User: What is the target, and where does the binder sit on it?

Target sequence: MKVTSAFPIIVTEKLSESRTFYEELGFVAVFAGDWYIHLVWPECMEVQIGLMQPDHPTQPPLFHGRTMGDGSIFGISVEDAKTAADELRAKGFEFALELRDEPWGQRHFTLLDPNGVRIDIASQDAEMSDEYAKDFLMPVEGIPA

Starting binder: SSRRERFEKALETILNNIAQVIGPKHISDEDIQKIADLLEEIMDKYEPKDDDDDDRRRRRRRR

Computed backbone of the complex, before any changes:
């Protein structure tokens, strides 16, 4: 099997609200129909999301559910989570998890989309604790010491 | 790859992804042109005109 692309589809009755959220976040809607919207991240167009009305008759019954955001995390990797947090706060976004550093070297904050999907925006630029680094028994290439 | 090849691949991938969801006969020629124009605008804004980066630096990992 050769994978050429992958993207999530959020099935939502809140199509307009969801479109606005992802556009304000920085996505661009490249296709906007009455019941389906396709968005891409302009600086990395492999990052894509679909937004779809529920129960559309063209879709198989298996696809007629609604996205339950609780239990869904959409991870977005950025170069600098502090800079991203400052930009999004200036745009008026509310944070469900405030910017914090994790002992394993992650810095991140989290938003909620209109469907409850956790949008976790993270960079790997926090200082890893010396104690955590010494207990890390699996080598991970590319992680700074 | 050249900038043209990256554009054509991105357009093809995006159109195929949309077609998987809504069906290919429901994407009009007008829709295709709008998507293509927008992708070209995006690439003009965010990608260098020089094609040196189509190699991707793969092995920039010189360590």
């Amino acid at each position: 099997m050769k994978v050429t692309s992958a993207f999530p589809i959020i099935v939502t009755e809140k199509l307009s609200e969801s479109r606005t959220f992802y556009e304000e976040l920085g996505f661009v809607a490249v296709f906007a129909g009455d019941w389906y919207i396709h968005l891409v991240w302009p600086e990395c167009m492999e990052v894509q999301i679909g937004l779809m009305q529920p129960d559309h008759p063209t879709q198989p019954p298996l696809f007629h559910g609604r996205t339950m955001g609780d239990g869904s995390i959409f991870g977005i990797s950025v170069e600098d989570a502090k800079t991203a947090a400052d930009e999004l706060r200036a745009k008026g976004f509310e944070f469900a998890l405030e910017l914090r550093d994790e002992p394993w070297g992650q810095r991140h904050f989290t938003l909620l989309d209109p469907n409850g999907v956790r949008i976790d925006i993270a960079s790997q630029d926090a200082e890893m604790s010396d104690e955590y680094a010494k207990d890390f028994l699996m080598p991970v290439e590319g992680i700074p010491a | 790859s050249s900038r043209r090849e990256r554009f054509e691949k991105a357009l093809e991938t995006i159109l195929n992804n949309i077609a998987q969801v809504i069906g290919p006969k429901h994407i009009s020629d007008e829709d295709i042109q709008k998507i293509a124009d927008l992708l070209e605008e995006i690439m003009d804004k965010y990608e260098p005109k020089d094609d040196d980066d189509d190699d991707r630096r793969r092995r920039r990992r010189r360590r």

Reply: The target is a Thalassospira protein of the glyoxalase/bleomycin resistance protein/dioxygenase superfamily. The site is a largely hydrophobic stretch of strands and adjoining loops, which the 63-residue minibinder covers with two helices. All structures and binding effects described here are computed, not measured.

User: The first design changes Ser28 to Thr and Leu38 to Lys. How does it compare with the start?

Reply: Binder Ser28 lies in a loop with no lasting target contact, while Leu38, on helix 2, rests against target Val28 and Val30. The edited binder is predicted to bind more tightly and becomes the current lead, carrying both edits forward.

Thr28 stays off the target. Lys38 keeps only Val30, and binder Ile42 picks up target Val28. Lysine's hydrocarbon stem may supply packing while its charge reaches water, but neither edit can be credited alone.

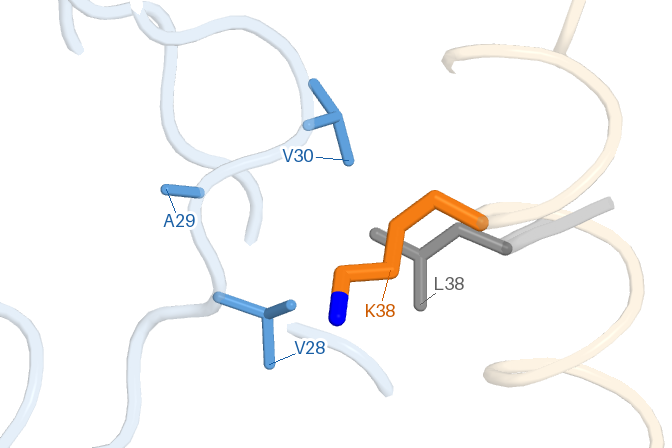
Leu38 to Lys beside target Val28, Ala29 and Val30, with the old side chain gray, the new one orange and target residues blue. The close-ups each come from a single predicted structure, whose polar contacts are dashed; the discussion ignores those that don't recur across predictions.

User: What about Ile35 to Tyr with Ile42 to Leu?

Reply: Both are on helix 2, where Ile35 meets target Phe31 and Ile42 meets target Val28 and Pro42. The modelled interface deteriorates sharply, so the current lead stands.

Tyr35 still touches Phe31, and Leu42 keeps Val28 but trades Pro42 for target Met45. Tyrosine may be too bulky for its place, although the paired edits leave the cause uncertain.

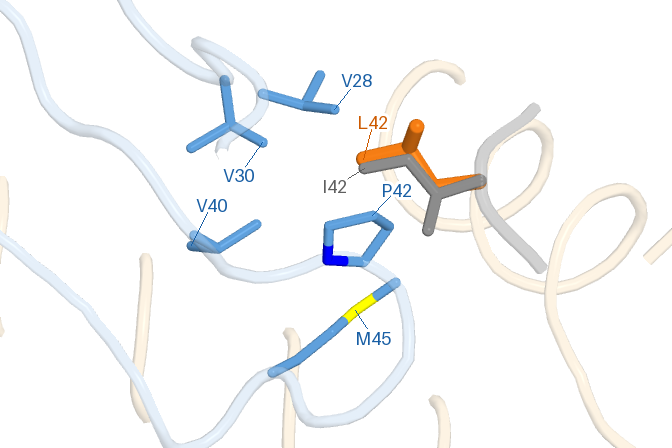
Ile42 to Leu among target Val28, Val30, Val40, Pro42 and Met45.

User: And Val21 to Leu together with Ile22 to Thr?

Reply: On helix 1, Val21 nestles against target Phe7, Ile9 and Tyr36 and makes a backbone hydrogen bond to target Gln59. Ile22 lies against target Phe31, Trp35 and Tyr36. This design is predicted to bind much more weakly than the current lead.

Leu21 retains the same partners, but Thr22 loses Phe31. A smaller, polar side chain probably suits that aromatic cluster poorly, though leucine's extra bulk could also contribute.

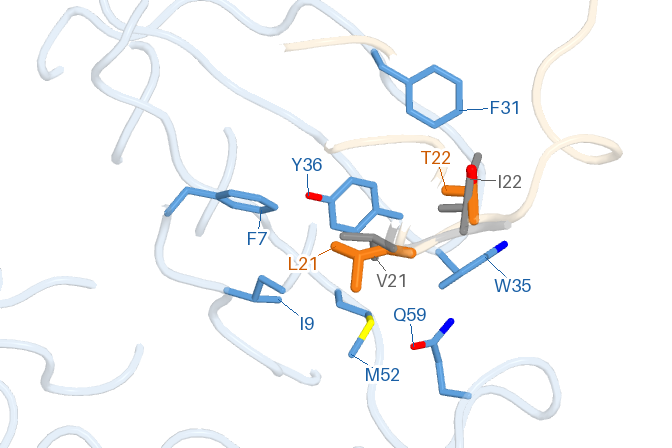
Val21 to Leu and Ile22 to Thr, with target Phe7, Ile9, Phe31, Trp35, Tyr36 and Gln59.

User: What does Asp29 to Asn do?

Reply: Asp29 belongs to helix 2 and has no stable partner on the target. Predicted binding is essentially unchanged, and the edit is not kept. Asn29 also makes no lasting contact, which suggests that this charge matters little to the interface.

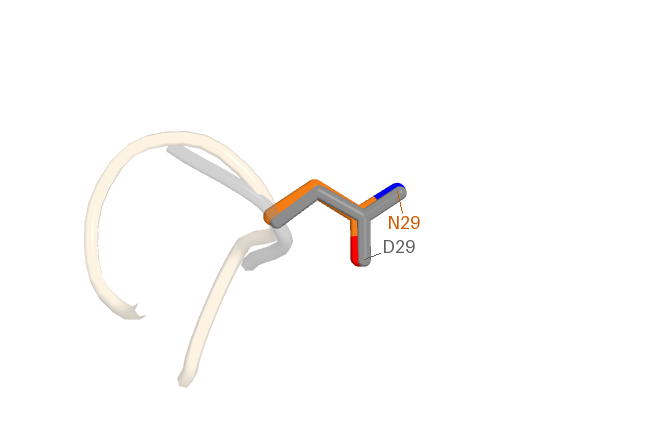
Asp29 to Asn, with no target residue near enough to draw.

User: How does Asn17 to His with Ile22 to Asp fare?

Reply: Asn17, on helix 1, hydrogen bonds to target Ser5 and Gln48 and leans on target Phe7. Ile22 sits in the target's cluster of Phe31, Trp35 and Tyr36. Here the modelled interface deteriorates greatly, and both edits are dropped.

His17 preserves asparagine's contacts and adds packing against target Ser5 and His38. Binder Ile14 gains target Val30, and binder Val21 gains target Trp35. Asp22, however, loses hold of the cluster entirely. A carboxylate is costly to bury among aromatic rings, making it the likelier cause, though it is not tested alone.

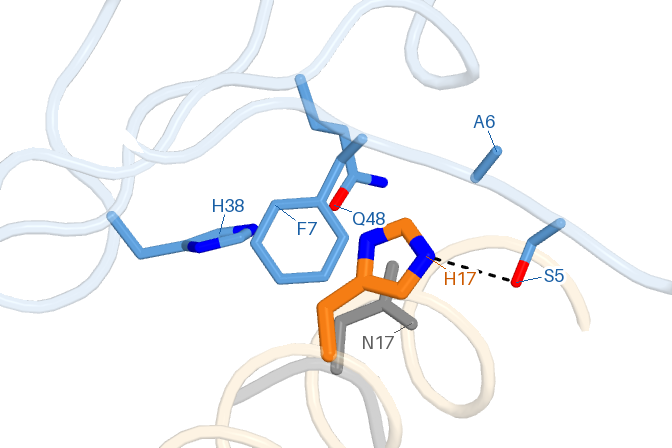
Asn17 to His near target Ser5, Phe7, His38 and Gln48.

User: What happens with Ala10 to Lys?

Reply: Ala10, on helix 1, only grazes target Met45. The design is predicted to bind about as tightly as the current lead, which stays. Lys10 does settle against Met45, but that peripheral contact may only repay the cost of restraining a flexible side chain.

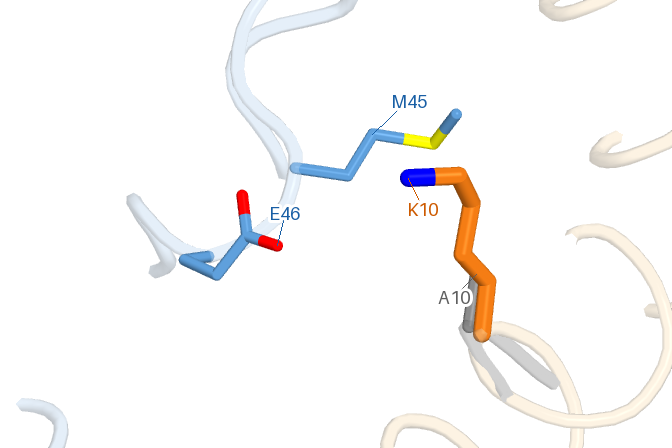
Ala10 to Lys beside target Met45 and Glu46.

User: And Ile35 to Arg?

Reply: Binder Ile35 presses against the ring of target Phe31. With arginine there, the binder is predicted to bind far more weakly, so isoleucine remains.

Arg35 still contacts Phe31 and even hydrogen bonds to the backbone of target Val30. That bond probably cannot offset placing a long, charged group on a hydrophobic patch. Together with the earlier tyrosine design, this suggests a preference for a compact, nonpolar side chain.

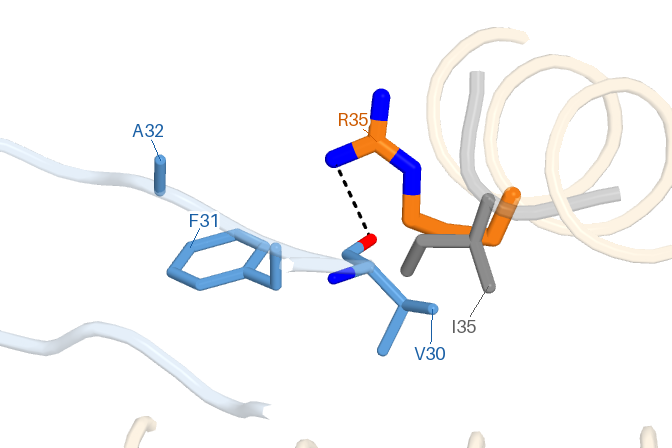
Ile35 to Arg with target Val30, Phe31 and Ala32.

User: What comes of Ile14 to Leu plus Asn17 to Ser?

Reply: Ile14, on helix 1, touches target Val40, while Asn17 bonds to target Ser5 and Gln48 and rests on target Phe7. The modelled interface holds about level, and the current lead is retained.

Leu14 switches to target Val30. Ser17 keeps the Ser5 bond and the Phe7 contact but loses Gln48. The Gln48 bond therefore seems dispensable, at least alongside Leu14.

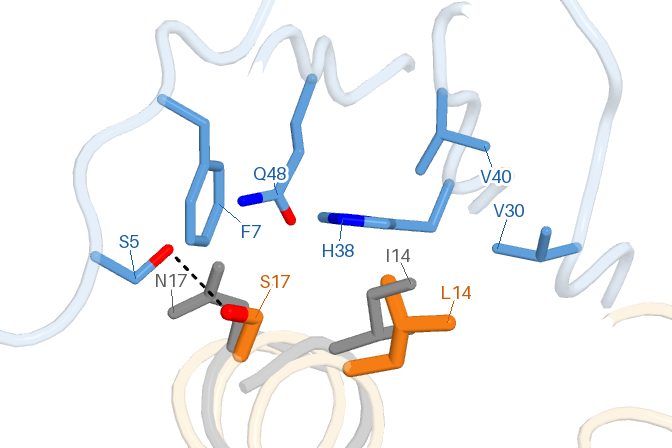
Asn17 to Ser and Ile14 to Leu, with target Ser5, Phe7, Val30, Val40 and Gln48.

User: How about Leu39 to Met and Ile42 to His?

Reply: On helix 2, Leu39 just brushes target Val30 and Met45, and Ile42 lies against target Val28 and Pro42. No appreciable change in binding is predicted, and neither edit is adopted.

Met39 now packs against Val30, and His42 keeps isoleucine's partners. Binder Ile35 gains target Val30, binder Lys45 reaches target Pro42, and binder Tyr46 leaves target Pro42 and Glu43 for target Met45. These gains and losses may roughly cancel.

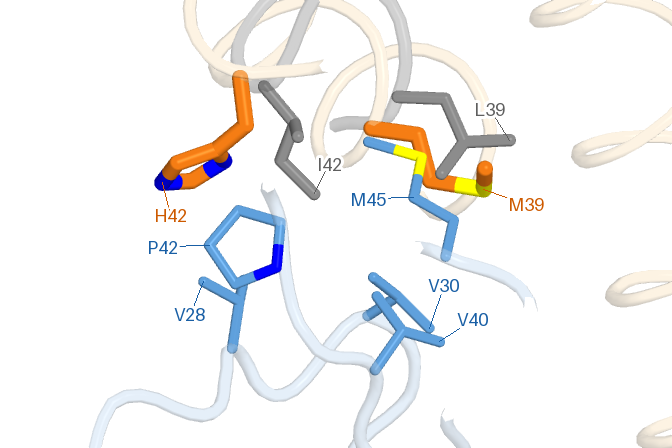
Ile42 to His and Leu39 to Met among target Val28, Val30, Pro42 and Met45.

User: What does Asn17 to Leu do?

Reply: It replaces the amide that hydrogen bonds to target Ser5 and Gln48 beside target Phe7. The resulting design is predicted to bind more weakly and is set aside.

Leu17 touches Ser5 and Phe7 but forms neither bond, and binder Ile14 loses target Val40. Since the serine design keeps the Ser5 bond and holds level, this position appears to favor a side chain capable of hydrogen bonding.

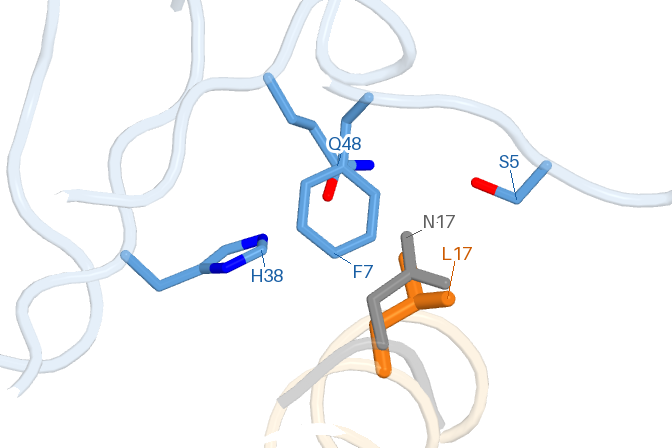
Asn17 to Leu facing target Ser5, Phe7, His38 and Gln48.

User: And Ala10 to Ser?

Reply: Binder Ala10 has only a glancing contact with target Met45. The modelled interface is much the same, so alanine stays. Ser10 skims Met45 just as lightly, and with lysine also neutral, this position looks tolerant.

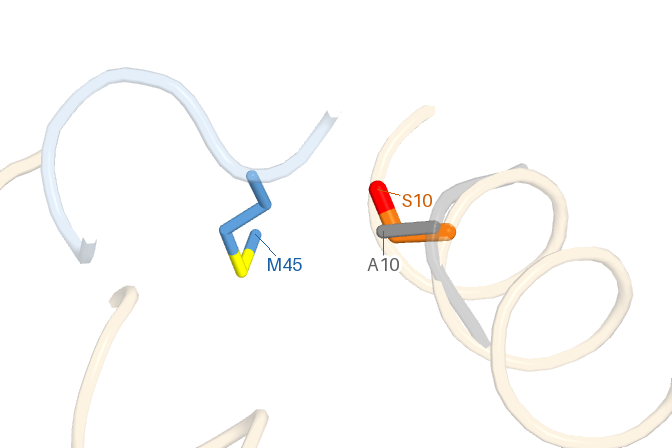
Ala10 to Ser next to target Met45.

User: What about Leu39 to Val?

Reply: In the current lead, Leu39 makes only faint contact with target Val30 and Met45. With valine the modelled interface improves, and this design becomes the current lead, adding Val39 to Thr28 and Lys38.

Val39 sits steadily against Met45. Its shorter, branched side chain may let helix 2 seat more comfortably, whereas the design with the longer methionine, paired with His42, shows no net gain.

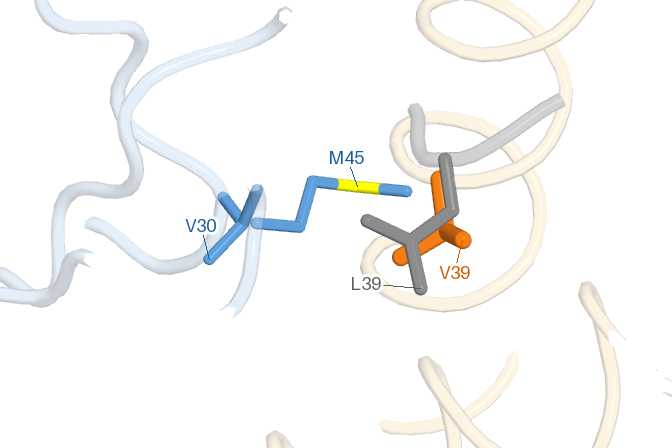
Leu39 to Val with target Val30 and Met45.

User: How does Thr13 to Ile compare with that?

Reply: Thr13, on helix 1, lies at the fringe of target Ser5 and Gln48. Expected binding stays about the same, and threonine is kept. Ile13 hardly reaches those residues either, so its added hydrophobic surface probably goes unused.

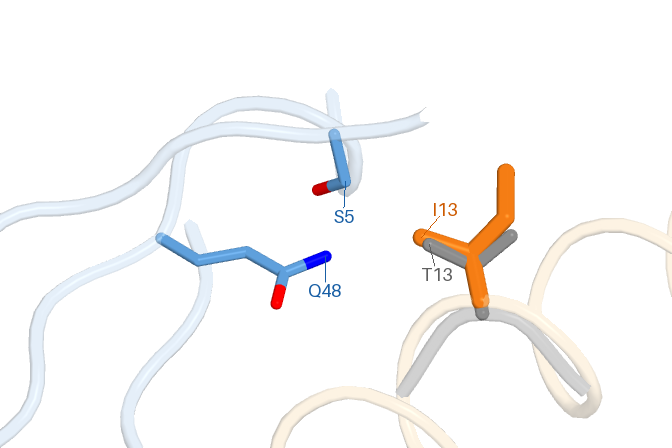
Thr13 to Ile near target Ser5 and Gln48.

User: What follows from Arg60 to Asn with Arg61 to Tyr?

Reply: Both arginines are in the binder's charged tail, without persistent target contacts. The modelled interface neither improves nor deteriorates appreciably, leaving the current lead in place. The replacements also find no partner on the target, which likely explains the indifference.

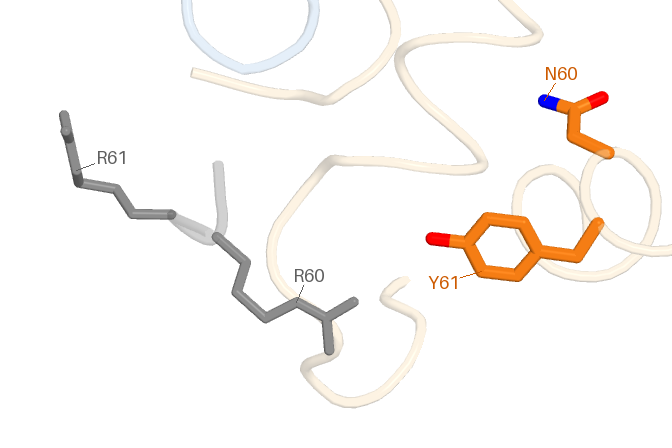
Arg61 to Tyr and Arg60 to Asn, with the old binder laid onto the new pose and no target residue close enough to draw.

User: And Phe7 to Ile with Asp54 to Val?

Reply: The binder's own Phe7 is on helix 1 and its Asp54 is in the tail, and neither holds a contact with the target. This pair is predicted to bind more weakly and is not carried forward.

Ile7 and Val54 do not engage the target either, so contacts do not explain the result. An effect on the binder's own fold is possible, from either edit.

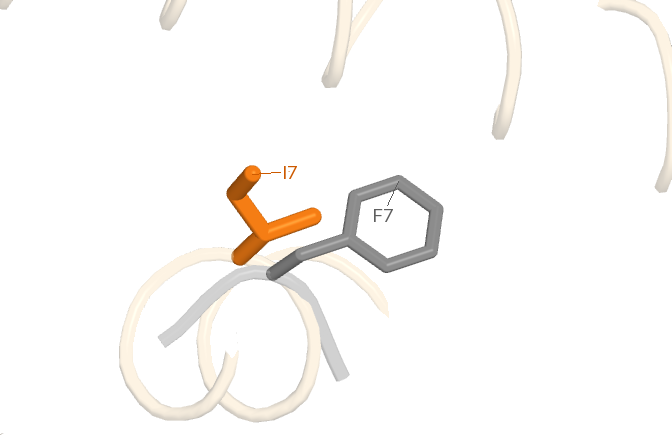
Binder Phe7 to Ile, with no target residue within drawing range.

User: What does Arg56 to Ala do?

Reply: Arg56 is another tail residue with no settled target contact. Predicted binding is comparable to that of the current lead, which is retained. Ala56 likewise stays unengaged, so this charge seems to contribute little.

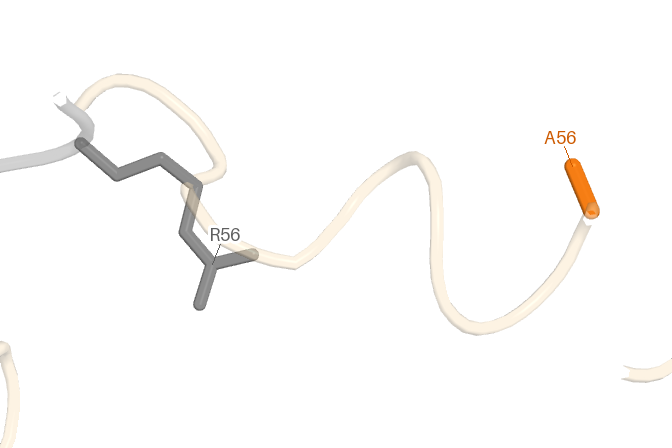
Arg56 to Ala, with no target residue close enough to show.

User: Which design is best overall, and what does this target want from a binder?

Reply: The best combines Ser28 to Thr, Leu38 to Lys and Leu39 to Val. It is predicted to bind more tightly than the start, and its interface is modelled with confidence.

Final binder: SSRRERFEKALETILNNIAQVIGPKHITDEDIQKIADKVEEIMDKYEPKDDDDDDRRRRRRRR

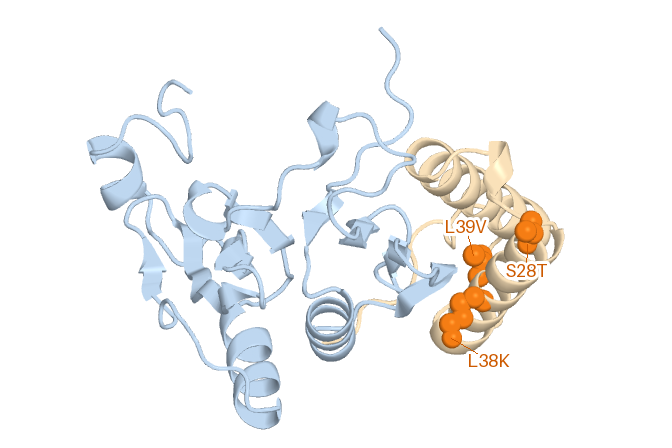
The whole final complex, with the target pale blue, the binder pale orange and the side chains that differ from the start as orange spheres.

On helix 1, the predictions favor branched hydrophobic side chains: Ile14 on target Val40, Ile18 on target Phe31 and His38, Val21 on target Phe7, Ile9 and Tyr36, and Ile22 on target Phe31, Trp35 and Tyr36. Amid these, they favor a polar residue at binder position 17 that can hydrogen bond to target Ser5.

On helix 2, they favor compact, nonpolar Ile35 against target Phe31 and small Val39 against target Met45. Binder Asp31 also meets Phe31, and Lys38, favored together with Thr28, covers target Val30. Binder Ile42, Met43 and Tyr46 complete the surface over target Val28, Pro42, Glu43 and Met45.

The predictions argue against arginine at binder position 35 and leucine at 17. With less certainty, because the edits come in pairs, they also disfavor polar or charged residues at 22 and tyrosine at 35. Edits at the rim or off the interface are mostly neutral, but changing binder Phe7 and Asp54 together shows that even these can cost predicted affinity.